# Reshaping a nanobody against a Maricaulis DUF3768 protein

The target is a DUF3768 domain-containing protein from Maricaulis.

Target sequence: MSPRLSRSERIAKLNDQLRARVGLPVFLGANEPDLGMVIMTRGVTSLTPEQILEAWMQVRRFSDFSDGNNPYGERDFGGFSIEGVGRVFWKIDYYADSTCSAGSEDPADPARSYRVLTIMLADEY

Starting nanobody, numbered sequentially along the chain: QVQLQESGGGLVQAGGSLRLTCALSERDFRISTLGWFRQPPGKEREFVASLNLITGITHYTDSVKGRFTISRDNAENTLYLQMNSLKTEDTAVYYCAAKLRSGGLSEEYFDYWGQGTQVTVSS

The predicted pose of the binder on its target:
Amino acid sequence: MSPRLSRSERIAKLNDQLRARVGLPVFLGANEPDLGMVIMTRGVTSLTPEQILEAWMQVRRFSDFSDGNNPYGERDFGGFSIEGVGRVFWKIDYYADSTCSAGSEDPADPARSYRVLTIMLADEY
Amino acid sequence: QVQLQESGGGLVQAGGSLRLTCALSERDFRISTLGWFRQPPGKEREFVASLNLITGITHYTDSVKGRFTISRDNAENTLYLQMNSLKTEDTAVYYCAAKLRSGGLSEEYFDYWGQGTQVTVSS
């Protein structure tokens, strides 16, 4: 019997699924839970189309996790640089539902959590 | 690592107001949420209020809704708790806290804590 994934790895896999869709068309089947949404701050939306595409690609491909930026193994935060822009960060927050009025108590269950992946510039934060 | 320092506590009469301040020693872009907790005399520490730094969404425990306001000054890297219409039941040590982990608002999800500041509300 394969061992069950840890809670942190189950959360991280859901985060990876949302992150993999950044900048790509989203199609939900009738029975698929809505994982959440991707938002860009005003600074990011003001970048050139080429810079925005670069930001999306770097969020999708991000793999530079360490104990410093990933202390709980959830793969919910990262940062990178874009030429002509500077430092860009992304972060996933977990909410109980799509109203985003309360945090999720069970982020490992996609039916009981709603993710918001935010892409932002360092100087906005 | 970031350090949190509360200030603004003291003695105040019931019905009065007080503003608590929490200074963060540096920016930590991993922090998702800042919050306030309190520990009344002889009781366990309890959640008071929180602020998500990116979305601006706030949450308050029921007993303080409409009386307390959490806010932030980005330029000064400072969190505030404005406490109005204070009651003797609000007497507690107040702590600010910062959360790296996304998740619930129970204290086990908060990673960094201040030393606390005493608020005493007299009748």

All structures and binding effects described here are computed predictions rather than measurements.

## CDR3 and its CDR1 neighbours

The first mutant changes the nanobody's Leu105 to Val. Relative to the starting design, our initial incumbent, this seems to leave predicted complex formation unaffected. Leucine only grazes target Glu105 and valine makes no steady contact, so there is probably little to lose. Leu105 stays.

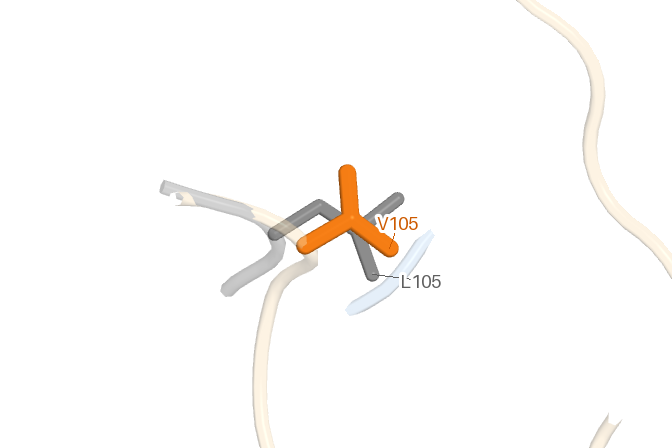
Leu105 to Val, with the old side chain gray and the new one orange; target residues, blue in close-ups, are too distant to appear here. Here and below, any dashes link polar atoms that lie close in one sampled model; only those that persist from model to model count as bonds in the text.

Together, Ser32 to Ala, Ser106 to Tyr and Asp111 to Ser compromise predicted affinity. In the incumbent, Ser32 rests against target Lys91, Ser106 brushes target Glu105, and Asp111 both contacts and hydrogen-bonds to target Tyr72. The mutant cannot be placed reliably on the target and is dropped. Losing the aspartate's bond may contribute, but the three effects cannot be separated.

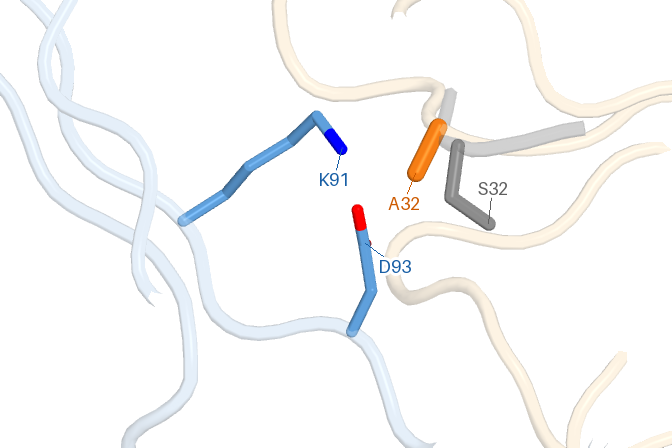
Ser32 to Ala beside target Lys91 and Asp93.

For Ile31 to Leu, Ser32 to Asp and Ser102 to Arg, the predicted outcome is a loss of target engagement. Originally, Ile31 bonds through its backbone to target Tyr125, Ser32 touches target Lys91, and Ser102 hydrogen-bonds to target Lys91, Asp93 and the Ile92 backbone. No convincing complex emerges, so the incumbent stands. Arginine may be too large for the serine's niche, and Asp32 may repel target Asp93.

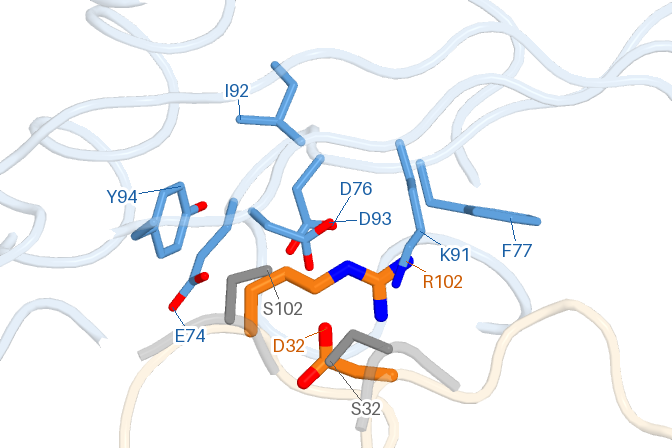
Ser102 to Arg and Ser32 to Asp, with target Asp76, Lys91, Asp93 and Tyr94.

For the Ser102 to Gly mutant, we'd expect binding to be far stronger than the incumbent's. Serine's hydrogen bonds to the target strand disappear, and glycine only skims target Asp76, Asp93 and Tyr94, while the nanobody's Arg101 gains contact with target Glu74. These contacts hardly explain so large a gain. Perhaps the hydroxyl costs more to strip of water than its bonds repay, or glycine lets the loop bend more comfortably. This mutant becomes the incumbent.

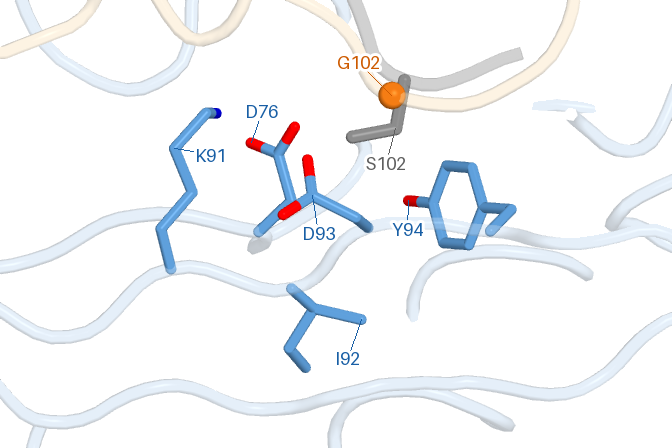
Ser102 to Gly beside target Asp76 and the strand from Lys91 to Tyr94.

Relative to that incumbent, combining Gly103 to Thr, Leu105 to Asn and Asp111 to Met seems to strongly disfavor modelled complex formation. The nanobody's Gly103 and Leu105 touch the target only lightly, whereas Asp111 makes a hydrogen bond to target Tyr72 that methionine is poorly suited to replace. With no dependable structure for the mutant, that explanation remains tentative. None of these mutations is kept.

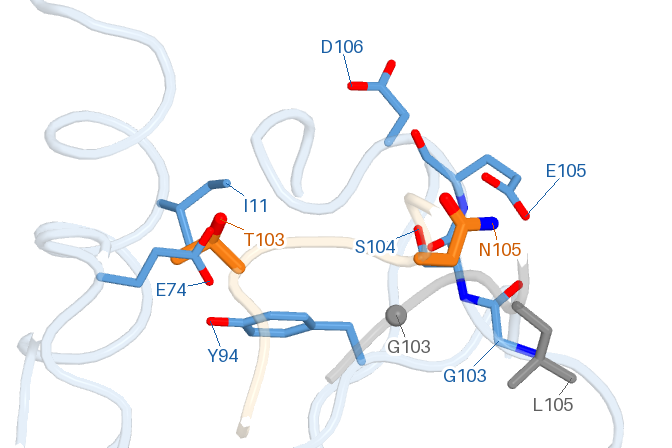
Gly103 to Thr and Leu105 to Asn, overlaid on the earlier design's pose near target Tyr94, Ser104 and Glu105.

The mutations Thr33 to Ser, Gly104 to Gln and Leu105 to Trp jointly boost predicted affinity. Position 33 has no steady target contact before or after. Position 104 trades a backbone hydrogen bond with target Ser104 for packing against target Pro107. Tryptophan lies against target Gly103, whereas leucine merely grazed target Glu105. A glycine leaves its backbone accessible to a flat ring, which could help, although no single mutation can take the credit. All three are carried forward.

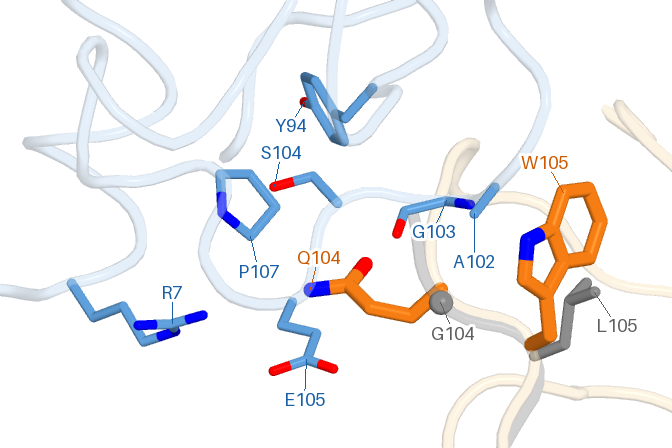
Gly104 to Gln and Leu105 to Trp, with target Ala102, Gly103, Ser104, Glu105 and Pro107.

## CDR1 and CDR2 at the aromatic patch

The computed outcome of Phe29 to Leu, Asn52 to Val and Trp105 to Phe is a loss of engagement. Leu29 still meets target Phe77, Phe89 and Tyr125 but no longer reaches target Ala122. Val52 cannot make asparagine's hydrogen bonds to target Asp93 and Tyr95, and Phe105 scarcely reaches target Gly103. Backbone bonds from CDR1 to target Tyr125 also vanish. The cost may be spread across these sites, and the incumbent remains.

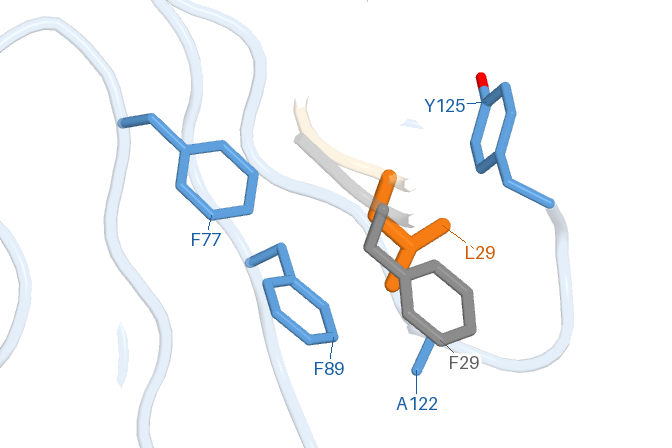
Phe29 to Leu among target Phe77, Phe89, Ala122 and Tyr125.

With Ile54 to Phe, we'd expect much stronger binding than the incumbent's. Isoleucine sits against target Lys91, Thr118 and Met120; phenylalanine keeps those contacts and extends to target Phe77 and Tyr125. The larger ring probably fills this mostly nonpolar patch better and joins its aromatic cluster. Nearby, the nanobody's Thr55 gains a hydrogen bond to target Tyr95 and contact with target Val116, while Ile57 meets target Cys100. Phe54 enters the incumbent.

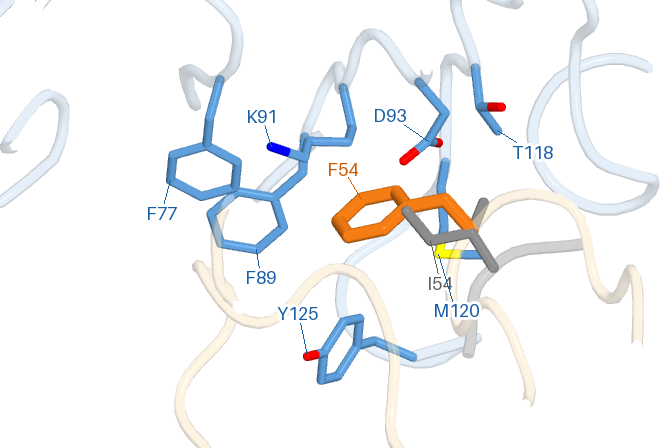
Ile54 to Phe among target Phe77, Lys91, Thr118, Met120 and Tyr125.

## Around target Pro71 and Tyr94

Relative to the incumbent, Leu100 to Phe seems to make little difference to predicted complex formation. Both residues hydrogen-bond to target Lys91 through the backbone, and the ring adds contact with target Pro71. An extra contact need not bring a net benefit, and Leu100 is retained.

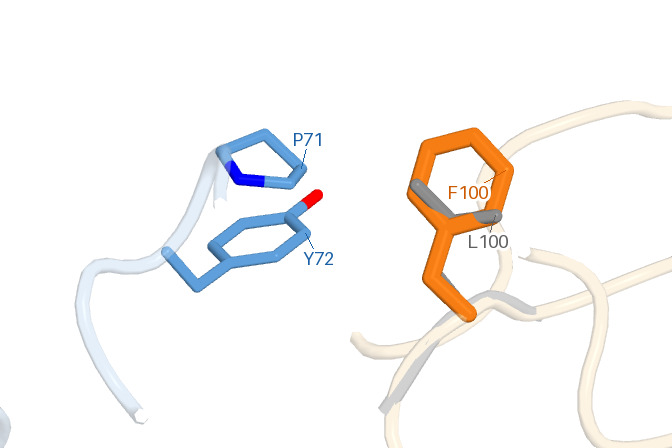
Leu100 to Phe beside target Pro71 and Tyr72.

Mutating the nanobody's Gly103 to Leu compromises predicted affinity. Glycine makes only glancing contact, while leucine settles against target Tyr94 and Pro107. However, neighbouring Gln104 loses its hydrogen bond to the backbone of target Glu105. Accommodating the branched side chain may cost the loop more than the packing returns, so glycine stays.

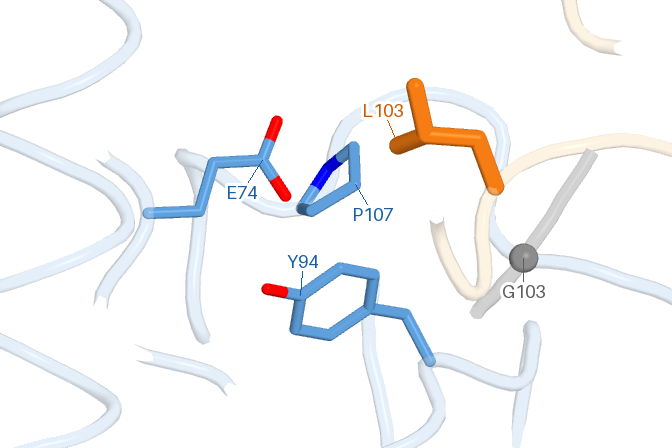
Gly103 to Leu near target Glu74, Tyr94 and Pro107.

For Arg27 to Gln, Ile31 to Thr and Leu100 to Val, the modelled outcome is poorer engagement. Gln27 still touches target Tyr125 but lacks arginine's hydrogen bond to its backbone. Thr31 and Val100 preserve their backbone bonds to target Tyr125 and Lys91, respectively, and valine adds contact with target Pro71. The nanobody's framework Asn74 also loses its hold on target Glu124 and Tyr125. Loosening around this end of the target chain is a plausible cause, and the mutant is set aside.

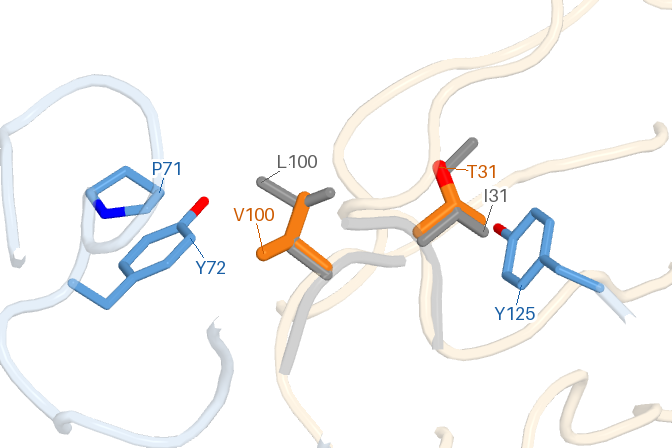
Leu100 to Val and Ile31 to Thr, with target Pro71, Tyr72 and Tyr125.

For the mutant combining Phe29 to Ser, Asn52 to Tyr and Gly102 to Tyr, we'd expect far weaker binding than the incumbent's. Before mutation, Phe29 nestles among the target's aromatic rings, Asn52 bonds to target Asp93, and Gly102 now shares a backbone hydrogen bond with target Tyr94. The mutant yields no trustworthy arrangement and is discarded. It probably empties one snug site while crowding others.

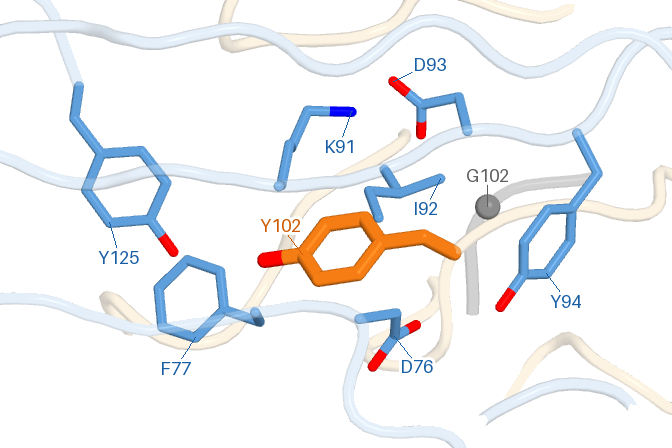
Gly102 to Tyr near target Asp76, Phe77, Lys91, Asp93 and Tyr94.

Compared with the incumbent, Gly102 to Val alone seems to strongly disfavor predicted complex formation. Valine presses against target Asp93 and Tyr94, but the backbone bond to the latter is gone. So are Leu100's bond to target Lys91 and Arg101's contact with target Glu74. Since glycine also outperforms serine, a side chain here probably keeps CDR3 from seating against the strand. Gly102 is kept.

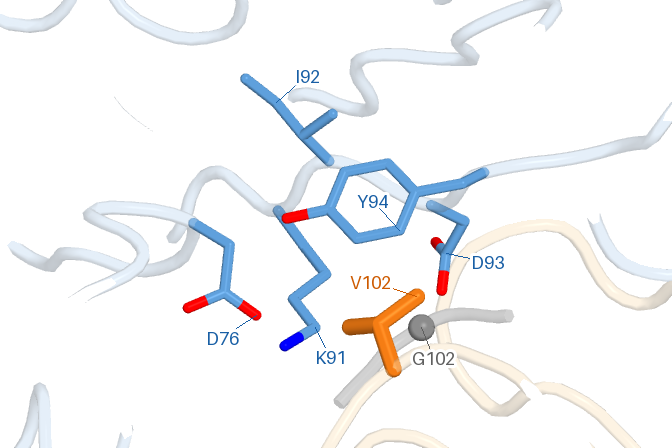
Gly102 to Val beside target Asp76, Lys91, Ile92, Asp93 and Tyr94.

## Along the strand bearing target Lys91 and Asp93

Together, Phe29 to Tyr, Ser32 to Asp and Phe54 to Met reduce computed affinity. Tyr29 and Met54 each lose contact with target Phe77 while keeping their other partners. Ser32 only brushes target Lys91 and Asp93, whereas aspartate contacts the lysine but brings a like charge close to target Asp93. Both thinner aromatic packing and repulsion could contribute, and the incumbent is unchanged.

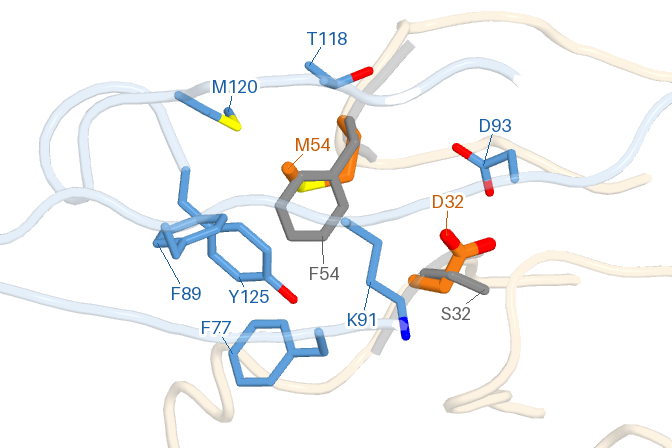
Phe54 to Met and Ser32 to Asp, with target Phe77, Lys91, Asp93, Met120 and Tyr125.

The predicted outcome of Leu100 to Met is no appreciable change in engagement. Like phenylalanine, methionine preserves the backbone bond to target Lys91 and adds contact with target Pro71. This position appears to contribute mainly through its backbone, and leucine stays.

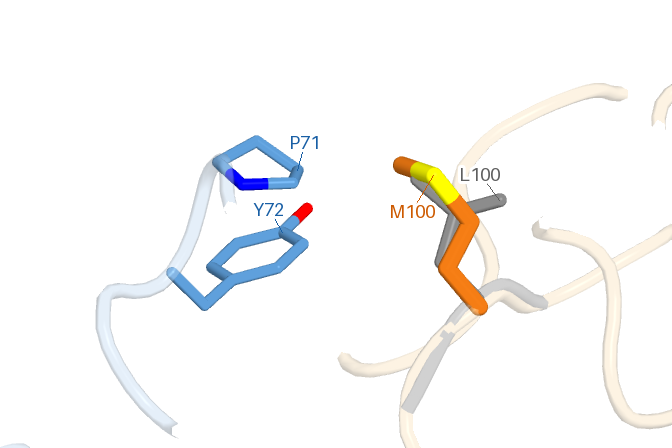
Leu100 to Met beside target Pro71 and Tyr72.

With the nanobody's Gly103 changed to Met, we'd expect binding on par with the incumbent's. Methionine packs against target Tyr94 and Pro107, while Gln104 loses hydrogen bonds to the backbones of target Ser104 and Glu105. Leucine makes a similar trade and fares worse, so contacts alone do not explain the difference; an unbranched chain may be easier to accommodate. The incumbent keeps glycine.

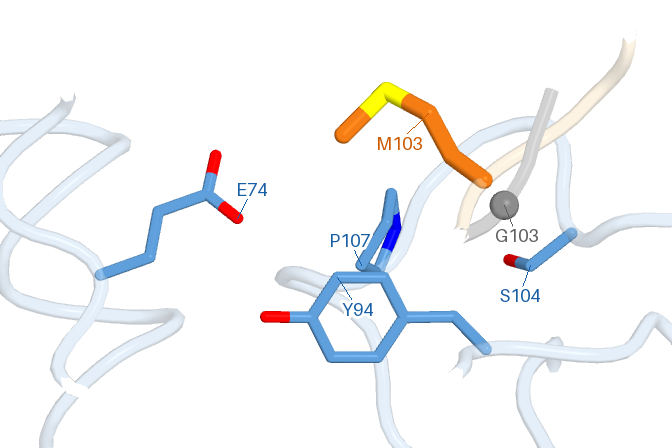
Gly103 to Met near target Glu74, Tyr94, Ser104 and Pro107.

Relative to the incumbent, Phe54 to Asn seems to disfavor modelled complex formation. Asparagine retains contact with target Lys91, Thr118 and Met120 and adds a hydrogen bond to target Asp93, but it falls short of target Phe77 and Tyr125. The polar bond apparently cannot replace the aromatic packing, so Phe54 remains.

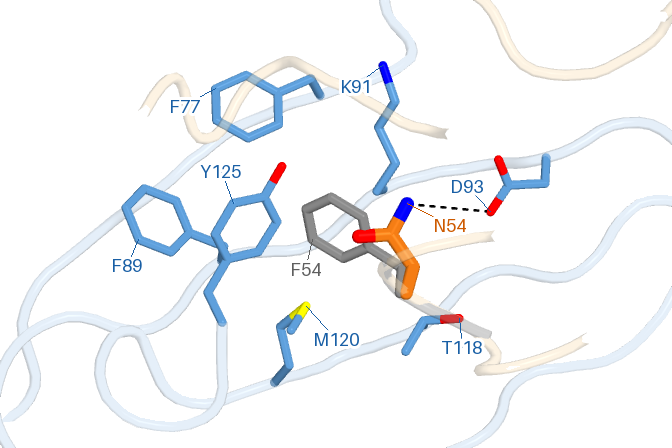
Phe54 to Asn among target Phe77, Lys91, Asp93, Thr118, Met120 and Tyr125.

## The interface as a whole

The best design carries Thr33 to Ser, Ile54 to Phe, Ser102 to Gly, Gly104 to Gln and Leu105 to Trp, and is predicted to bind far better than the starting nanobody.

Final sequence: QVQLQESGGGLVQAGGSLRLTCALSERDFRISSLGWFRQPPGKEREFVASLNLFTGITHYTDSVKGRFTISRDNAENTLYLQMNSLKTEDTAVYYCAAKLRGGQWSEEYFDYWGQGTQVTVSS

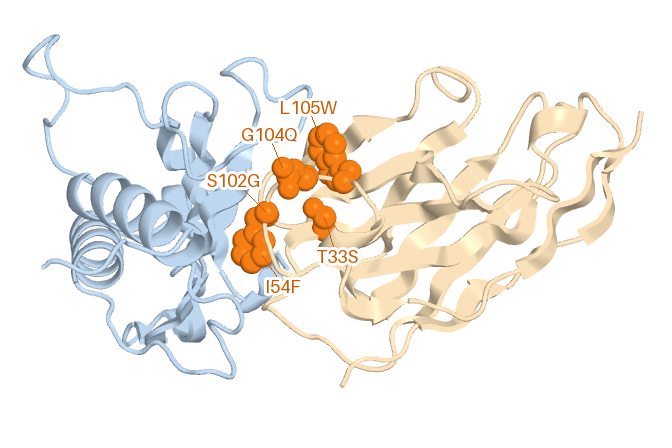
The final complex, with the target pale blue, the nanobody pale orange and side chains that differ from the start as orange spheres.

The predictions most clearly favor an aromatic ring at nanobody position 54 and no side chain at 102. Phe54 spans the patch formed by target Phe77, Met120 and Tyr125, while Gly102 lets CDR3 bond backbone to backbone with target Tyr94.

They also favor keeping Phe29 in the aromatic patch, along with hydrogen-bonding side chains at Arg27, Asn52 and Asp111, which meet target Tyr125, Asp93 and Tyr72, respectively. Gln104 and Trp105 cover the target loop from Ala102 to Glu105. Support for all these choices comes from combined mutations and is less certain. Nanobody position 100 accepts leucine, phenylalanine or methionine, and 103 accepts glycine or methionine.

The predictions argue against bulk at nanobody position 102, leucine at 103, a small polar residue at 54 and, more tentatively, a negative charge at 32 beside target Asp93. Overall, they favor a binder that fills the aromatic patch and keeps its CDR3 backbone close to the target's strand.